The target is the PTS IIA-like nitrogen-regulatory protein PtsN from Gammaproteobacteria.

Target sequence: MNLAEFLKPSAVTINTDITSKKRALEEVSRLLTAHAELVSEKDVLTSLINREKLGSTGLGAGVAIPHGRLKGLESAVAAFVKLGQPIDYDANDEQPVDLVFGLLVPQEATAEHLQILAKIAEMFRDENNLAAIRQAGDSETVHKLLTSPQGA

Starting minibinder sequence: SIEEMERELEELMKNPLEDPERAREIILRIVKKVPKEEERNLIKAINYPQFEFEIGFIIALLFIALLRMRQ

In silico complex, binder last:
């Protein structure tokens, strides 16, 4: 499975102005909406926030994966935001988050997000991948690192 | 061992919805071996009513927890 199917170059951004979890979720929602059809940014953000209410999507090691399901969406869509500084995200390891990988899947999807999340976990098990992403200076380089077939 | 738990999680990810009860049992066994502060949050996720929809996120949490334990 190749993340490039779900994560387009224009859905990857480096943003140095975001300093809060709320703003990070808003930016992820904007990117997800821009790469999905027939959905509103308000509905996307609401889906992500409702999932966050059940418990933080901060995985640990500075990574968060806000995700949600949305009625009307035809296929999975992803977005990625690299922050200029780590922010408080209430992550499970209590570390701040600087890498935010947003994921939105169709309401009826049952297994699709599992394979996407497995790929993300595999990628973030490799400290060299994390360091390279954190050191990258532009979104095109970040996108290539995220979608590379090199594996973890 | 950490390596054995990682292999179990990798195998589980291939088809976790085939046997959700077995998936829950494997996840619970591994959760009991992670640090206590992480165990509480993982137990909450396992008890979420729609566990089957969150299995992927839970497995991702476990991989990160196991990575930290290698340190």
């Amino acid at each position: 499975m190749n993340l490039a199917e779900f994560l387009k170059p224009s859905a990857v951004t480096i943003n140095t102005d975001i300093t809060s979890k709320k703003r990070a979720l808003e930016e992820v929602s904007r990117l997800l909406t821009a790469h999905a059809e027939l959905v509103s940014e308000k509905d996307v953000l609401t889906s992500l926030i409702n999932r966050e209410k059940l418990g933080s999507t901060g995985l640990g090691a500075g990574v968060a994966i806000p995700h949600g399901r949305l009625k009307g969406l035809e296929s999975a869509v992803a977005a990625f935001v690299k922050l200029g500084q780590p922010i408080d995200y209430d992550a499970n390891d209590e570390q701040p988050v600087d890498l935010v990988f947003g994921l939105l899947v169709p309401q009826e999807a049952t297994a699709e997000h599992l394979q996407i999340l497995a790929k993300i976990a595999e990628m973030f098990r490799d400290e060299n991948n994390l360091a390279a992403i954190r050191q990258a200076g532009d979104s095109e380089t970040v996108h290539k690192l995220l979608t590379s077939p090199q594996g973890a | 061992s950490i390596e054995e738990m990682e292999r179990e999680l990798e195998e589980l990810m291939k088809n976790p919805l085939e046997d959700p009860e077995r998936a829950r049992e494997i996840i619970l066994r591994i959760v009991k071996k992670v640090p206590k502060e992480e165990e509480r949050n993982l137990i909450k996720a396992i008890n979420y009513p729609q566990f089957e929809f969150e299995i992927g996120f839970i497995i991702a949490l476990l991989f990160i927890a196991l990575l930290r334990m290698r340190q």

All structures and binding outcomes described here come from computation rather than measurement.

Trial 1 makes the change L61I in helix 4 of the binder, and predicted affinity stays about the same. L61 rests against target residues L59 and N92, whereas isoleucine, which branches closer to the backbone, keeps only L59. The contact with N92 therefore seems to contribute little from this position. The starting design remains the current lead.

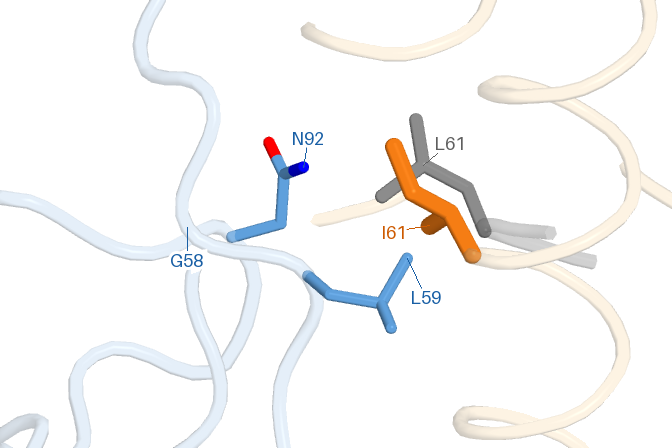
L61I near target G58, L59 and N92, with the old side chain in gray, the new one in orange and target residues in blue. Throughout, dashed lines are the polar contacts of just the one model drawn; the text follows the consensus of the predictions, so the two can differ.

Trial 2 introduces F57H, also in helix 4, and is predicted to weaken binding greatly. F57 lies against T57, L59 and H67 of the target. The histidine variant cannot be placed on the target with confidence, so its contacts are unknown. A smaller, more polar ring plausibly makes a poor substitute for phenylalanine on this partly hydrophobic surface. F57 is kept.

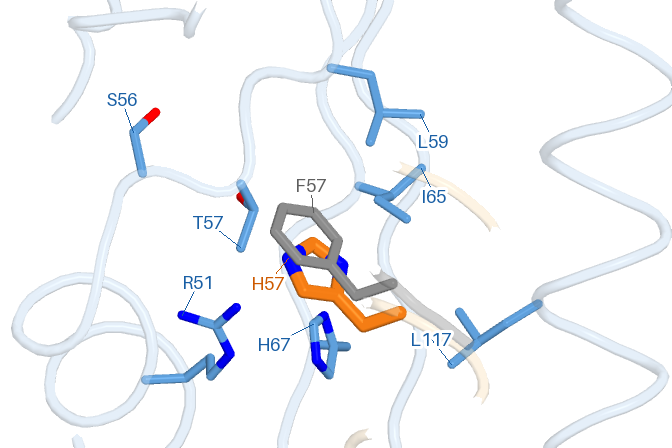
F57H among target residues including T57, L59, I65, H67 and L117.

In trial 3, E10I in helix 1 comes out level with the current lead in the prediction. The glutamate forms a salt bridge with target R125, which the uncharged isoleucine only grazes. Losing this ion pair has no evident cost, perhaps because water competes well for both charges. The change is not carried forward.

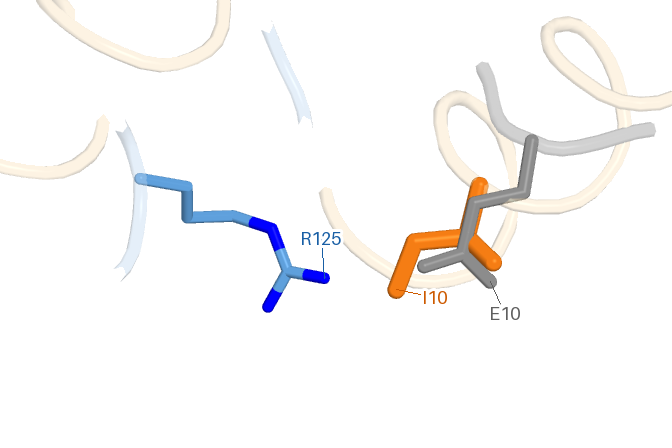
E10I beside target R125.

Trial 4 tests Y48S in the binder loop between helices 3 and 4, and the modelled interface improves. The tyrosine leans on target L54, while serine hardly reaches it. The binder shifts on the target, and its K44 now meets L54. Binder Q50 loses its hydrogen bond to target R69, binder F53 its backbone hydrogen bond to target H113, and binder L61 its contact with target N92. These contacts alone do not explain the gain, although removing the bulky ring may let the binder settle more comfortably. The Y48S variant becomes the current lead.

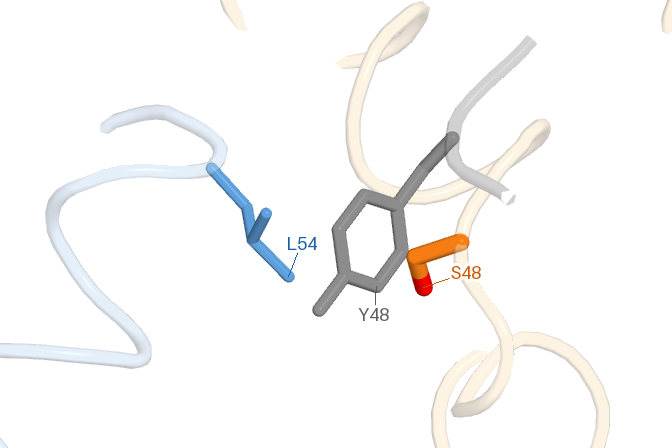
Y48S next to target L54.

Trial 5 reverses a charge in helix 3 with E37K, leaving predicted affinity essentially unchanged. E37 has no persistent partner, whereas the lysine lies along target D90, N92 and E94 and forms a salt bridge with D90. Other contacts rearrange, with binder I64 replacing F63 against target R125. A positive charge suits this acidic target loop in principle, but the cost of immobilizing a flexible lysine may cancel the benefit. The current lead keeps E37.

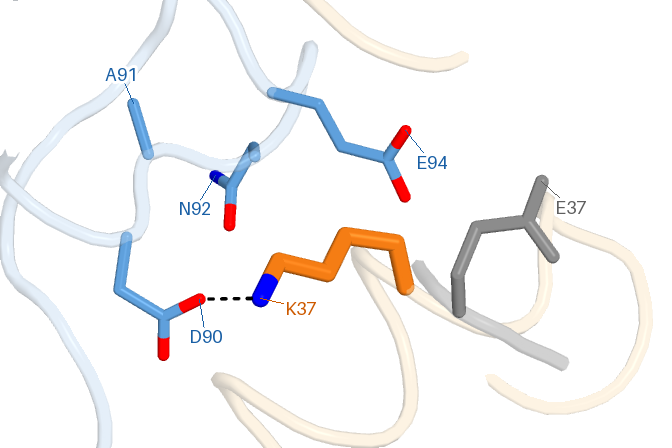
E37K with target D90, A91, N92 and E94.

In trial 6, F63L in helix 4 is predicted to strengthen binding substantially. Both phenylalanine and leucine sit against target R125. With leucine, the neighbouring binder residue I64 also reaches R125, and binder R40 gains a hydrogen bond to the backbone of target A91. The smaller side chain may preserve a nonpolar surface for the arginine's aliphatic stem while letting the helix seat more closely. F63L joins Y48S in the current lead.

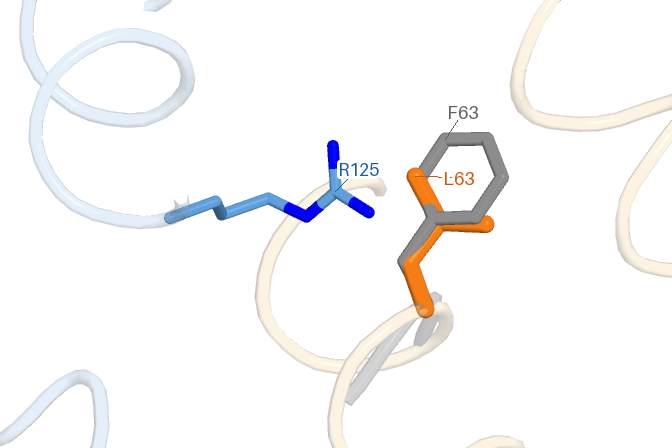
F63L beside target R125.

Trial 7 combines K44E in helix 3 with R68E in helix 4, and the pair is predicted to destabilize the complex. Binder position 44 touches target L54 with either side chain. At position 68, glutamate gains a hydrogen bond to the backbone of target A61, but it puts a negative charge beside target D93, where the arginine offers a positive one. Binder R40 also loses its salt bridge to target D90 and its hydrogen bond to target A91. Repulsion from the acidic loop is a likely cause, though the two changes are not separated here. Neither is kept.

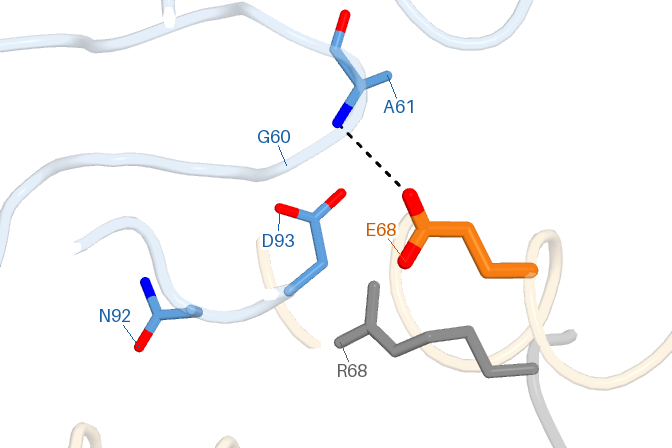
R68E with target G60, A61, N92 and D93.

Trial 8 pairs E38V in helix 3 with I64N in helix 4 and comes out ahead in the prediction. Valine replaces the hydrogen bonds between E38 and target N92 with simple packing. I64 lies against target L59 and R125, both of which the asparagine only brushes in this model. Target N92 gains a contact with binder L61 and a hydrogen bond from binder R68, while binder R40 loses its links to target D90 and A91. Removing a negative charge near the acidic loop may help, but the contacts are mixed and neither change can be credited alone. Both enter the current lead.

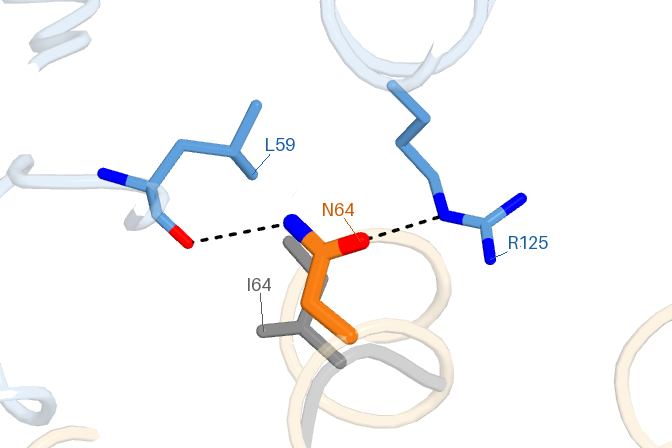
I64N near target L59 and R125.

With F57I in helix 4, trial 9 gives a much lower predicted affinity. In the current lead, F57 contacts target T57 and H67. Isoleucine touches these along with target L59 and L117, while binder V38 and R68 lose their hold on target N92. The local contacts do not account for so large a drop. Taken with F57H, the result suggests that the site needs a large, flat, nonpolar ring, and that neither aromaticity nor hydrophobicity alone is enough. F57 stays.

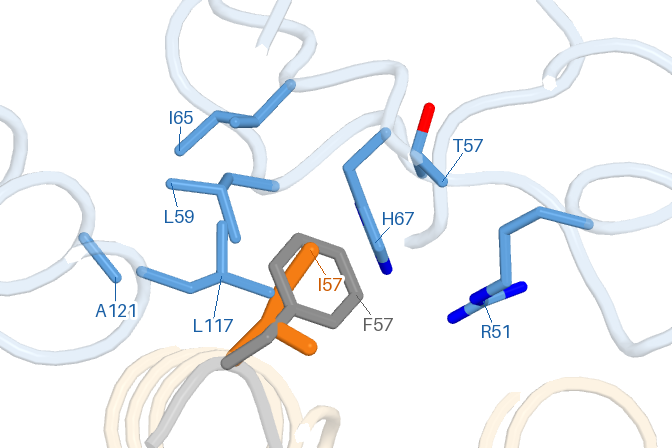
F57I among target residues including T57, L59, H67 and L117.

Trial 10 makes two changes in helix 4, E54D and N64E, and the modelled interface deteriorates sharply. Aspartate preserves the salt bridge of binder E54 to target R51 and its hydrogen bond to target H67, but the shorter side chain no longer packs against H67. At position 64, glutamate turns a glancing contact with target R125 into a salt bridge. These contacts offer no clear reason for the loss. One possibility is that a charge at position 64 costs more to strip of water than the ion pair returns. Both changes are dropped.

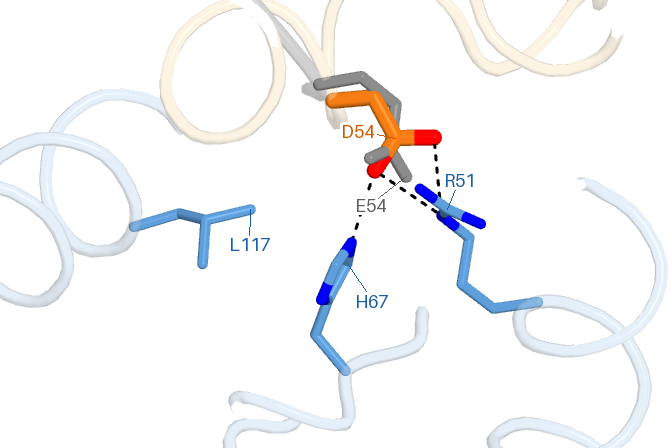
E54D with target R51, H67 and L117.

In trial 11, L67K near the end of helix 4 is predicted to stabilize the complex. The leucine makes no lasting contact with the target, whereas lysine forms a salt bridge with target E127. Binder M13, Q50 and F57 also gain packing against target E122, R69 and I65, respectively. The benefit probably comes from replacing an idle hydrophobic side chain with one that has the length and charge to engage a nearby carboxylate. L67K is added to the current lead.

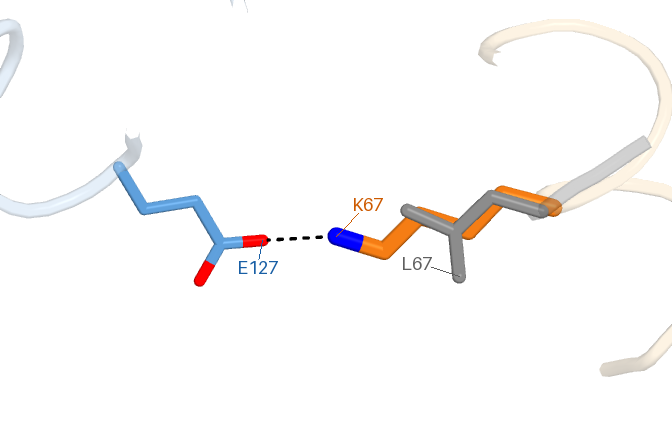
L67K beside target E127.

Trial 12 combines Q50D, in the loop before helix 4, with E54D, and finishes neither ahead nor behind in the prediction. Binder Q50 lies against target R69 and hydrogen-bonds to it, and D50 exchanges this for a salt bridge. D54 again keeps the polar links to target R51 and H67 while losing packing against H67. Aspartate thus appears tolerable at position 54, which points to N64E as the likelier liability in trial 10, although compensation by Q50D or L67K cannot be excluded. The current lead is unchanged.

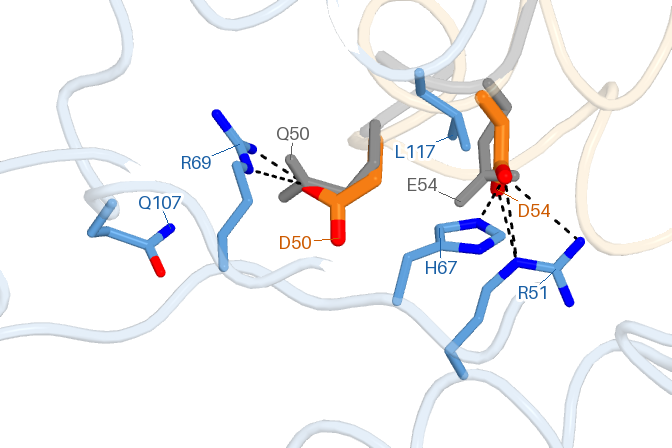
Q50D and E54D with target residues including R51, H67 and R69.

Trial 13 places A60Y in the middle of helix 4, and predicted affinity is lower. The alanine's methyl group fits against A121 and R125 on a target helix. Tyrosine additionally reaches target E122, but binder M13 loses its contact with that residue, and binder L63 and N64 no longer pack against R125. The large ring seems to make room for itself at its neighbours' expense. A60 is retained.

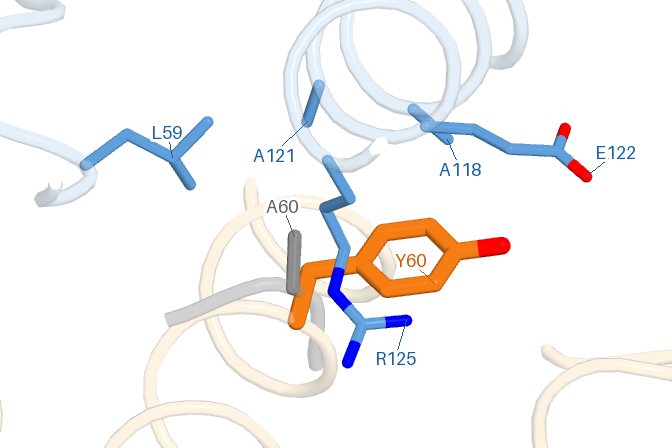
A60Y near target residues including A121, E122 and R125.

Trial 14 tests K44M in helix 3, with no appreciable effect on predicted binding. Lysine and methionine both lie against target L54, and contacts elsewhere hold steady. The interaction probably relies on the long nonpolar stretch that the two side chains share, with little need for the positive charge. The current lead keeps K44.

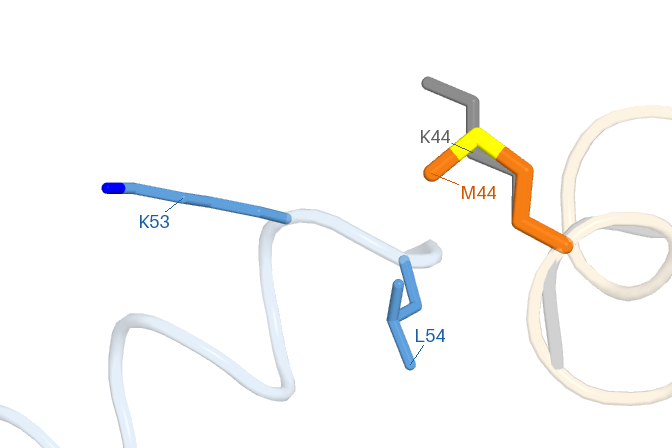
K44M next to target K53 and L54.

In trial 15, V38H in helix 3 and A60W in helix 4 together come out far behind in the prediction. Histidine touches target N92 as valine does, and tryptophan touches target A121 and R125 as alanine does. Elsewhere, binder N41 loses its hydrogen bond to the backbone of target S56, and binder M13 and Q50 lose packing against target E122 and R69. Crowding at position 60 would agree with the A60Y result, but V38H may share the responsibility. Neither change is adopted.

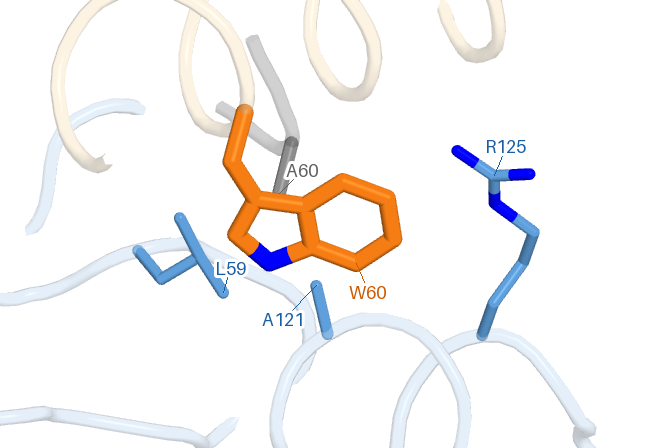
A60W with target L59, A121 and R125.

Trial 16 introduces E54Y in helix 4, and predicted affinity is much as before. Tyrosine gives up the glutamate's salt bridge to target R51 and hydrogen bond to target H67, yet still lies against both and also reaches target L54. Broader packing may offset the lost polar interactions, suggesting that an acid is not essential here. E54 remains in the current lead.

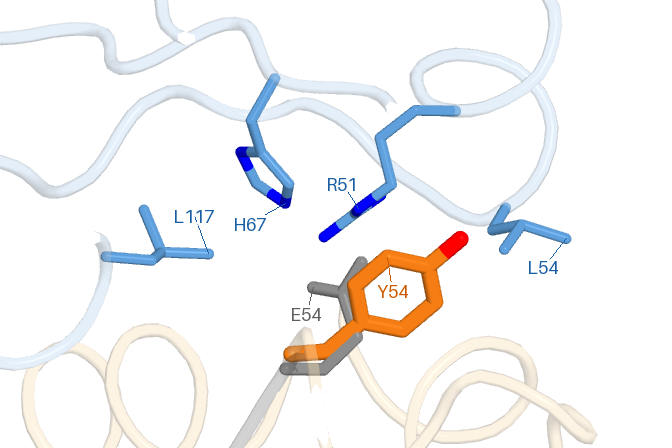
E54Y with target R51, L54, H67 and L117.

Trial 17 changes helix 3 with N41L and A45I, a combination predicted to weaken binding. N41 hydrogen-bonds to target N92 and to the backbone of target S56, whereas the leucine side chain can do neither and rests against target G55. Isoleucine makes fuller contact than A45 with target R51 and L54, but binder V38 loses touch with N92. The added nonpolar contact may not repay the lost hydrogen bonds, though neither change is tested alone. Both are set aside.

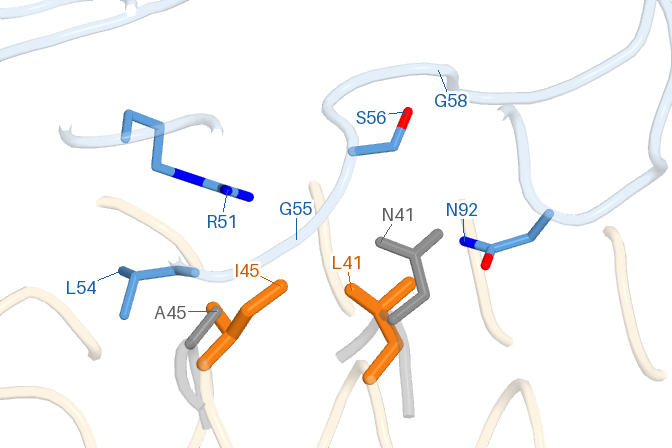
N41L and A45I among target residues including R51, L54, G55, S56 and N92.

The best design overall is that of trial 11, which carries E38V, Y48S, F63L, I64N and L67K. It comes out far ahead of the starting design in the prediction, and its interface is modelled with confidence.

Final sequence: SIEEMERELEELMKNPLEDPERAREIILRIVKKVPKEVERNLIKAINSPQFEFEIGFIIALLLNALKRMRQ

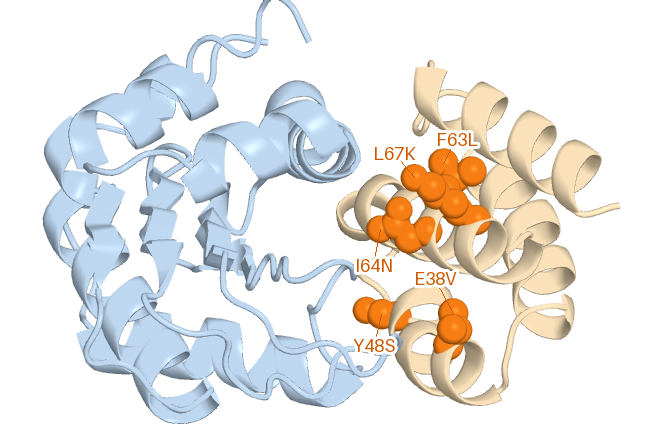
The whole final complex, with the target in pale blue, the binder in pale orange and side chains that differ from the start as orange spheres.

Against PtsN, the predictions favor an interface carried by binder helix 4. F53, which is never varied, covers target H67, G68, R69, L103, V105, L114 and L117. F57 sits against target T57, L59, I65, H67 and L117, where phenylalanine is strongly preferred to histidine or isoleucine. Facing the target helix that bears A121, R125 and E127, the favored binder residues are a small alanine at 60, leucine rather than phenylalanine at 63, and lysine at 67. Neutral N64, introduced together with V38, hydrogen-bonds to target R125 and the backbone of target L59 in the final model.

Around this core, the predictions favor a small serine at binder position 48 and, on the evidence of paired changes, a hydrogen-bonding asparagine at 41 and arginine at 68 beside target N92 and D93. Binder positions 10, 37, 44, 50, 54 and 61 each tolerate at least one alternative. The changes to avoid are loss of the phenyl ring at 57, bulky aromatics at 60 and, less certainly, acidic side chains at 64 or 68.